# Side-chain replacements in a nanobody directed at a Sphingobium DUF192 protein

The starting design is a 117-residue nanobody (VHH) modelled against a DUF192 domain-containing protein from an unclassified Sphingobium, possibly a single domain of it.

Target: MEVALTERQQEQGLMFRKSLAPEGGMLFPMDPPRTASFWMKNTLIPLDMLFIHTDGSIAFLKANAAPYSREPVSAGIPVAAVLELRGGRAAELGIGEGDHVQWGDCTASAPASPLNFCPG

Starting design: QVQLQESGGGLVQPGGSLRLSCAASGFIDSSHGFRWYRQAPGEEREFVAFIYSAVGILNYADSVKGRFTISRDNGKNTLYLQMNSLKPEDTAVYFCVAIRSPTNQSWGQGTQVTVSS

Folding the sequences together gives this model.
Amino acid sequence: MEVALTERQQEQGLMFRKSLAPEGGMLFPMDPPRTASFWMKNTLIPLDMLFIHTDGSIAFLKANAAPYSREPVSAGIPVAAVLELRGGRAAELGIGEGDHVQWGDCTASAPASPLNFCPG
Amino acid sequence: QVQLQESGGGLVQPGGSLRLSCAASGFIDSSHGFRWYRQAPGEEREFVAFIYSAVGILNYADSVKGRFTISRDNGKNTLYLQMNSLKPEDTAVYFCVAIRSPTNQSWGQGTQVTVSS
Repeated sequence: MEVALTERQQEQGLMFRKSLAPEGGMLFPMDPPRTASFWMKNTLIPLDMLFIHTDGSIAFLKANAAPYSREPVSAGIPVAAVLELRGGRAAELGIGEGDHVQWGDCTASAPASPLNFCPG
Repeated sequence: QVQLQESGGGLVQPGGSLRLSCAASGFIDSSHGFRWYRQAPGEEREFVAFIYSAVGILNYADSVKGRFTISRDNGKNTLYLQMNSLKPEDTAVYFCVAIRSPTNQSWGQGTQVTVSS
């Protein structure tokens, strides 16, 4: 899974990708949390967009966002991150709103890092 | 083909704890999600917990939230279910399941957990 940390990486996103592996995707962390608005401009494949609340829960899931769509997608609230998966992947695994997300090293001994998201 | 073997079941008193293990072998990769299900005699199988480590997603049935913890040891291809504050209602055969897609699922044989005085 890829992580878009810089503004340039987040603007590029998954644009122009012709495919994703089943385990593939892109995480868009937001520090500080903000109301994020995403679209499918220049995006060739369908994507699932998972908007992640600061408590780690999936607050909003847009399934199978259409390729090339310029319709903005937002949870309408500040989020800690957005996770993009291959379109339909959430349904394949039974992932939905209310599920919890964490990433990086979430052990109690782990050093602080901007690459870790360990809510609750 | 994925093969799964559960262990760690047994008899425990109410309020006690058990840790279930699920050893996975075969063609396992990061595209697999893992679930625990349980089934009491005469009942349908019930979802317990889910982990998808590729992106760090977790979920629990409401009846076990705060008491059960699913985890995975990537180095050993082993899935765990830590069960605390056990109740008689938790008595069941517990199954682990590897899921790659709706049509690509592999089930273990199950391990019995009995919570009784």

Numbering is sequential along each chain and follows no antibody scheme. The binder's CDR2 lies along a target strand, where G56 and L58 form main-chain hydrogen bonds with target Q102 and H100, and N59 bonds to target D99. Binder F50, Y52, V55 and I57 cover a hydrophobic patch made of target M1, L83, L93 and I95. CDR1 and CDR3 meet the target helix bearing R89, E92 and L93. All structures and binding changes here are computational predictions, not measurements.

1. S30G/G56K, in CDR1 and CDR2, leaves predicted affinity essentially unchanged. Glycine at 30 gives up most of the contact with target E23, while K56 keeps the main-chain bond to target Q102 and adds packing against it. The replacements may each be neutral or may cancel out. The starting design remains the baseline, the design on which the next step builds.

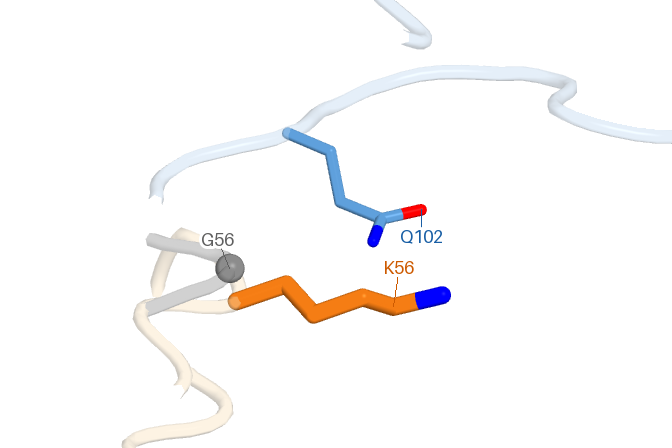
G56K beside target Q102, with the old residue in gray, the new side chain in orange and the target in blue. Dashes in these pictures mark polar contacts in a single prediction; the text counts only contacts that most of the models share.

2. Y52S, in CDR2, is expected to reduce affinity. The tyrosine rests on target L93 and I95, whereas serine makes no lasting contact. Binder V55 gains a contact with target W103, but this apparently cannot make up for uncovering the hydrophobic patch. Y52 stays.

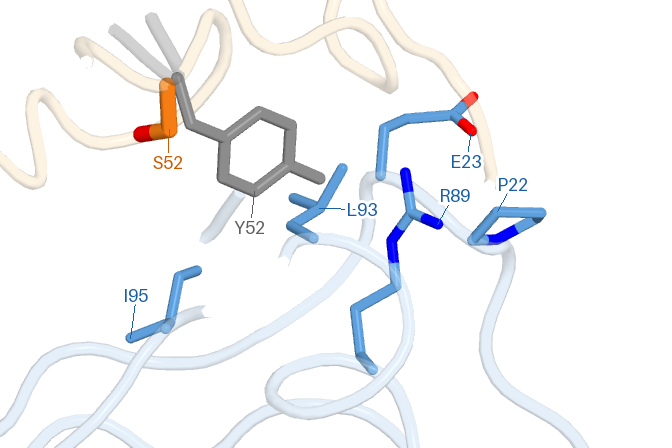
Y52S with target P22, E23, R89, L93 and I95.

3. With I99R/R100Y in CDR3, predicted affinity rises sharply. Binder I99 only grazes target E92 and L93; arginine lies against L93 and hydrogen-bonds to the backbone of target A91 and E92. Y100 preserves the main-chain bond to target R89 and adds packing on target P22. Binder A54 and S101 also come into contact with target E23 and E92, respectively. A long hydrogen-bond donor plausibly suits the helix's carbonyls, and aromatic rings pack well on proline, but the contributions cannot be separated. Both replacements enter the baseline.

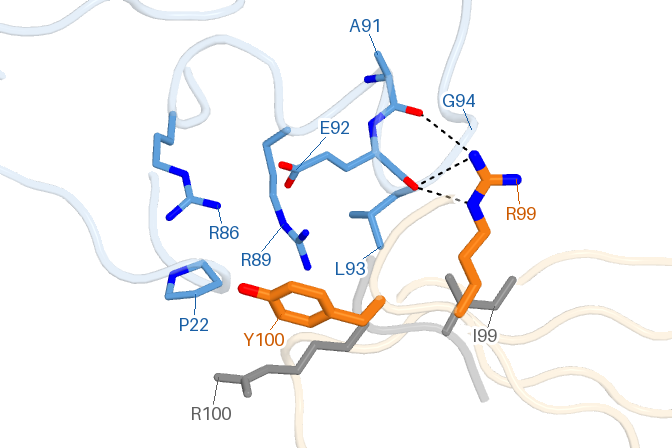
I99R/R100Y with target P22, R89, A91, E92, L93 and nearby residues.

4. P102M, in CDR3, makes no appreciable difference to predicted binding. Proline's packing against target E92 gives way to a main-chain hydrogen bond with the same residue, seemingly an even trade. The baseline keeps P102.

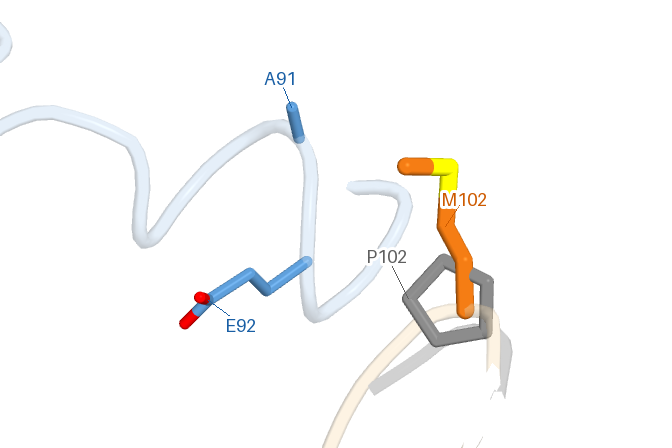
P102M next to target A91 and E92.

5. G33D, in CDR1, is expected to hurt binding severely. The glycine lightly touches target L93, but the variant cannot be placed reliably on the target, so its contacts are unknown. One possible cause is the cost of crowding a charged group against a hydrophobic surface. G33 is retained.

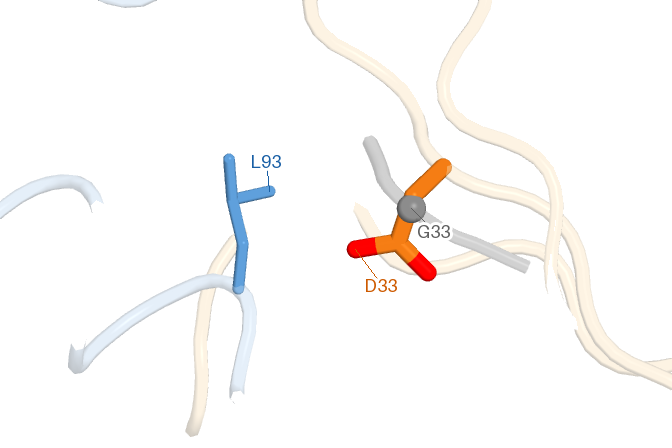
G33D and target L93.

6. Predicted binding is weaker with G33L/Y100H, in CDR1 and CDR3. Leucine reaches target L93 and I95, while the histidine keeps the main-chain bond to target R89 but lacks tyrosine's contact with target P22. CDR2 contacts rearrange, and binder R99 loses its bond to target A91. Either crowding at 33 or the smaller ring at 100 could be responsible, and neither replacement is kept.

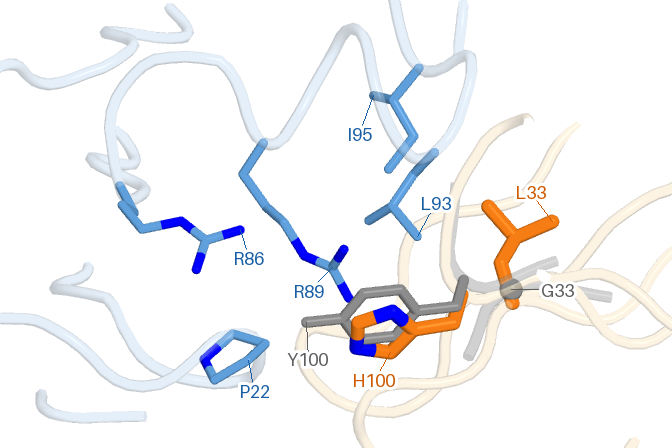
G33L/Y100H with target P22, R86, R89, L93 and I95.

7. F50Y, in CDR2, lowers predicted affinity. Either ring sits on target I95, but the added hydroxyl may be a poor fit there and shift the binder. Consistent with a shift, binder A54 leaves target E23, R99 loses its bond to target A91, and binder D29 approaches the like-charged E23. F50 remains.

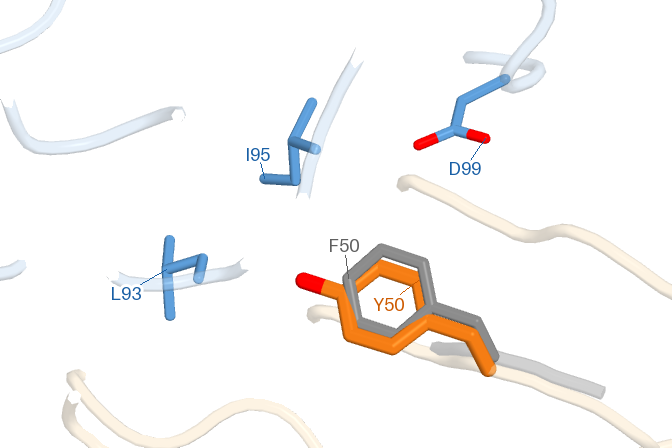
F50Y among target L93, I95 and D99.

8. V55L, in CDR2, is expected to enhance affinity. Valine contacts target M1 and L83, and the longer leucine extends to L85 as well, probably filling this hydrophobic site more completely. Binder F50 gains contact with target D99 and I57 with target L83, although Y52 loses target I95. L55 is carried forward.

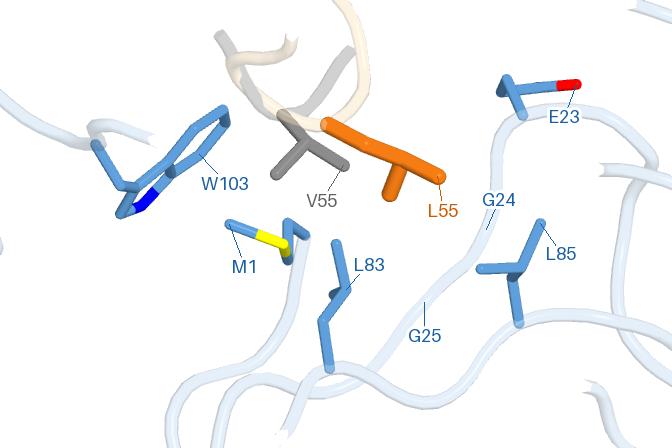
V55L with target M1, L83, L85, W103 and the E23–G25 segment.

9. Predicted binding is stronger with L58Y, also in CDR2. The main-chain bond to target H100 persists, and where leucine lies only against target Q102, tyrosine spans H100, V101 and Q102. Its broad ring appears to suit the face of this strand, even though binder L55 loses contact with target L83. Y58 joins the baseline.

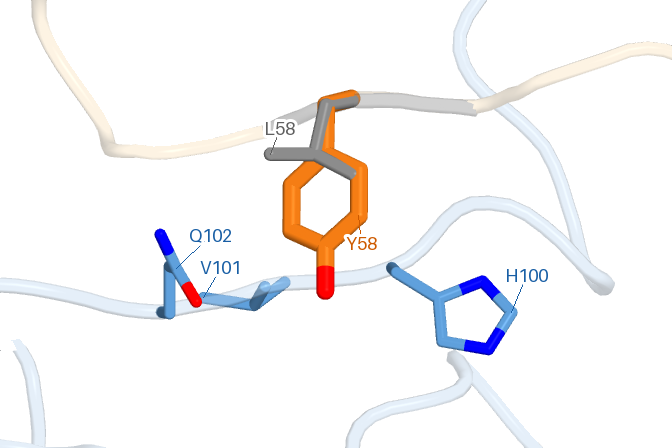
L58Y alongside target H100, V101 and Q102.

10. S30A, in CDR1, leaves predicted affinity about level. Alanine rests against target E23 as serine does, suggesting that the hydroxyl contributes little. The baseline retains S30.

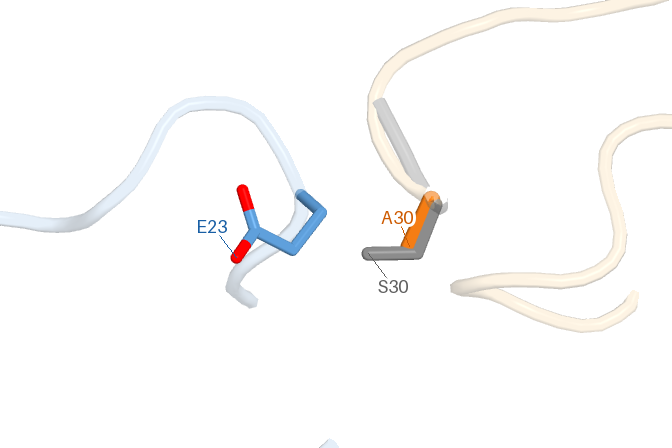
S30A beside target E23.

11. With S31Y in CDR1, predicted affinity falls steeply. The main-chain bond to target R89 survives, and the new ring contacts target P22 and E23. However, binder Y100 loses P22 and S101 loses target E92. The tyrosines may compete for the same proline, so that the added CDR1 contact displaces CDR3. S31 stays.

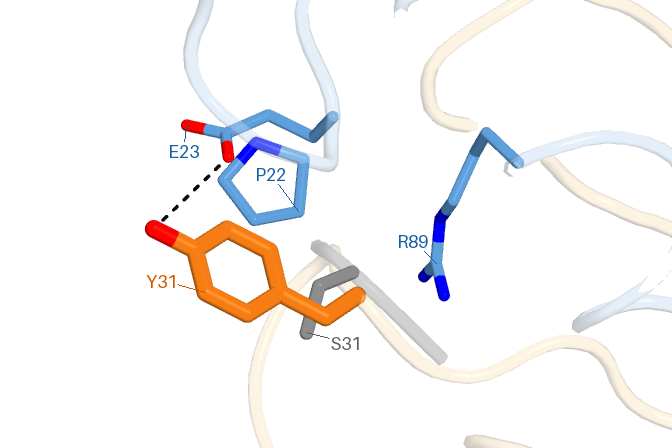
S31Y with target P22, E23 and R89.

12. N59L, in CDR2, is expected to reduce affinity greatly. Leucine touches target D99 and V101 but cannot reproduce asparagine's hydrogen bond to D99. The main-chain bond with target Q102 also moves from binder G56 to Y58, F50 loses D99, and I57 trades target L83 for W103. The polar bond probably helps align CDR2 along the strand, and N59 is retained.

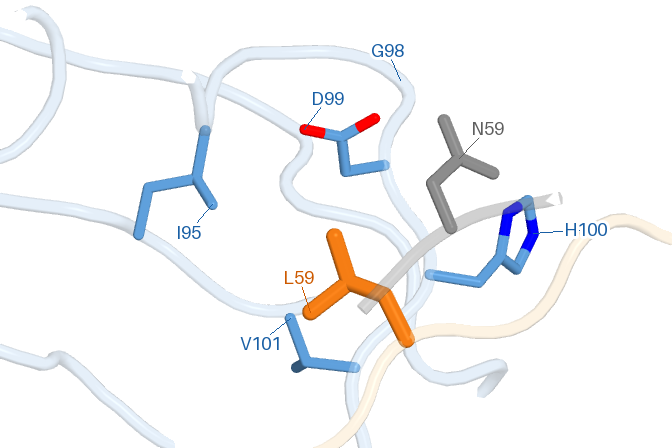
N59L with target I95 and the G98–V101 segment.

13. Predicted binding is much weaker with G33P/F50L, in CDR1 and CDR2. Proline settles against target L93, while the leucine keeps target D99 but loses I95. Despite some new CDR2 contacts, binder S30 and A54 part from target E23, and Y52 loses a hydrogen bond that it makes to the target P22 backbone in the baseline. Proline's constrained backbone, the missing ring or both may be the cause. The baseline is unchanged.

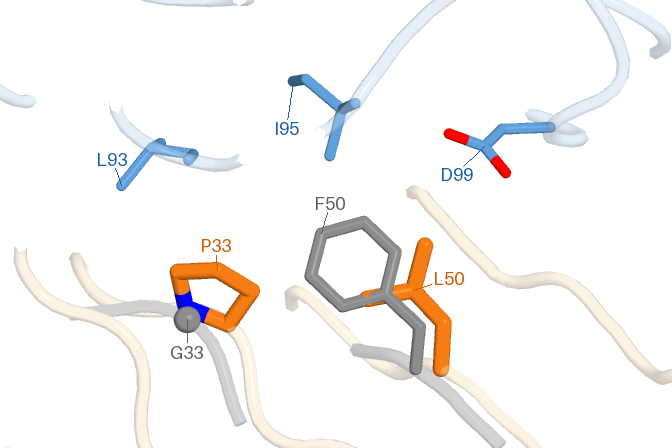
G33P/F50L with target L93, I95 and D99.

14. Y52L, in CDR2, brings a large fall in predicted affinity. Tyrosine bonds to the target P22 backbone and lies on target L93, whereas leucine only brushes L93 and I95. Binder A54, L55 and S101 also lose target E23, M1 and E92, respectively. Together with step 2, this suggests that the site needs tyrosine's reach and shape, and that hydrophobicity alone is insufficient. Y52 is kept.

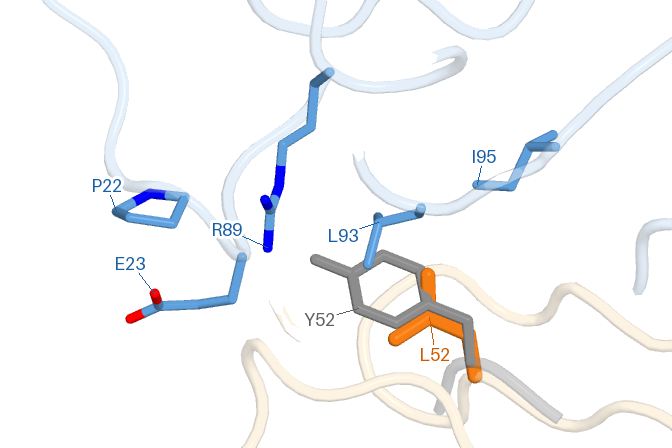
Y52L with target P22, E23, R89, L93 and I95.

15. R35Q, in CDR1, is expected to hurt binding. Arginine donates hydrogen bonds to the backbone of target L93 and G94; glutamine, presumably too short, scarcely reaches L93. Contacts of binder F50 with target D99 and Y58 with target V101 disappear too. R35 remains.

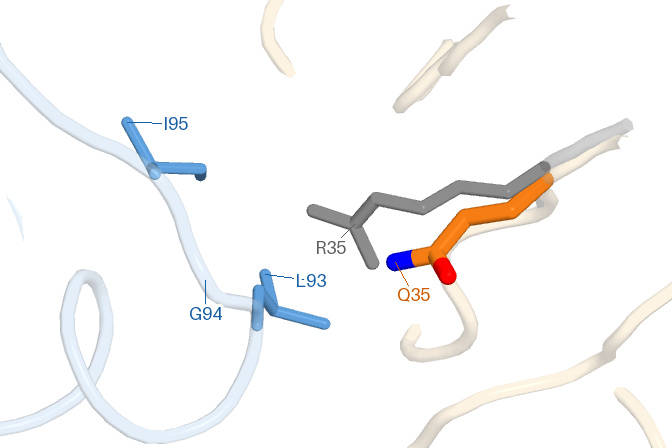
R35Q near target L93, G94 and I95.

16. With S31Y/Y58A, in CDR1 and CDR2, predicted affinity falls sharply. No dependable arrangement of the complex emerges, so contacts cannot explain the result. Alanine removes the ring covering target H100 to Q102, but S31Y alone is strongly unfavorable in step 11, leaving the cost of Y58A unknown. Neither is adopted.

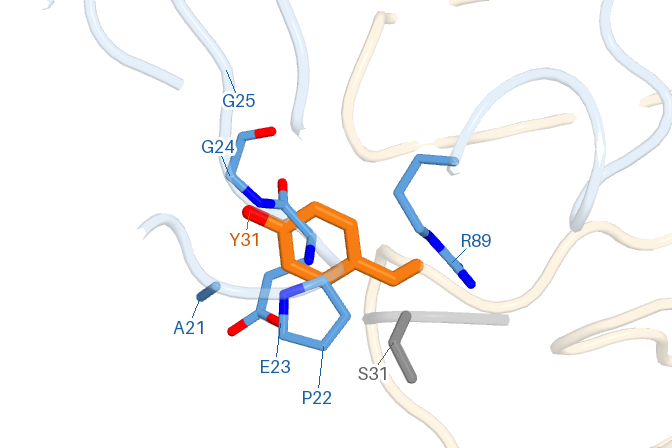
S31Y, with the variant laid onto the baseline's pose, beside target A21–G25 and R89.

The best design overall is the baseline from step 9, which carries V55L/L58Y/I99R/R100Y. Its interface is modelled with confidence, and its predicted binding is much stronger than that of the starting design.

Final design: QVQLQESGGGLVQPGGSLRLSCAASGFIDSSHGFRWYRQAPGEEREFVAFIYSALGIYNYADSVKGRFTISRDNGKNTLYLQMNSLKPEDTAVYFCVARYSPTNQSWGQGTQVTVSS

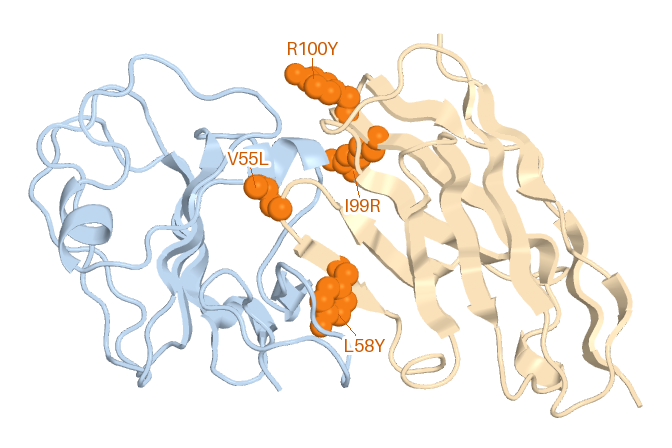
The whole final complex, with the target pale blue, the binder pale orange and side chains that differ from the start as orange spheres.

Along the target's D99–Q102 strand, the predictions favor main-chain pairing through binder positions 56 and 58, a broad tyrosine ring at 58 and a hydrogen-bonding asparagine at 59. Over the hydrophobic patch, they favor phenylalanine at 50 on target I95, tyrosine at 52 between target L93 and P22, and leucine at 55 reaching target M1 and L85. Around the helix, they favor arginines at 35 and 99 bonding to the target's A91–G94 backbone, with tyrosine at 100 on target P22, although the gains at 99 and 100 are seen only together.

Binder positions 30 and 102 appear tolerant of the replacements tried. The predictions argue against a bulky ring at 31, an added hydroxyl at 50, smaller side chains at 35 or 52, and loss of the polar group at 59. Glycine is the safest choice at 33, though only aspartate is tested there alone. Across these steps, added contact tends to help predicted binding when it leaves the existing hydrogen bonds and the neighboring loops in place.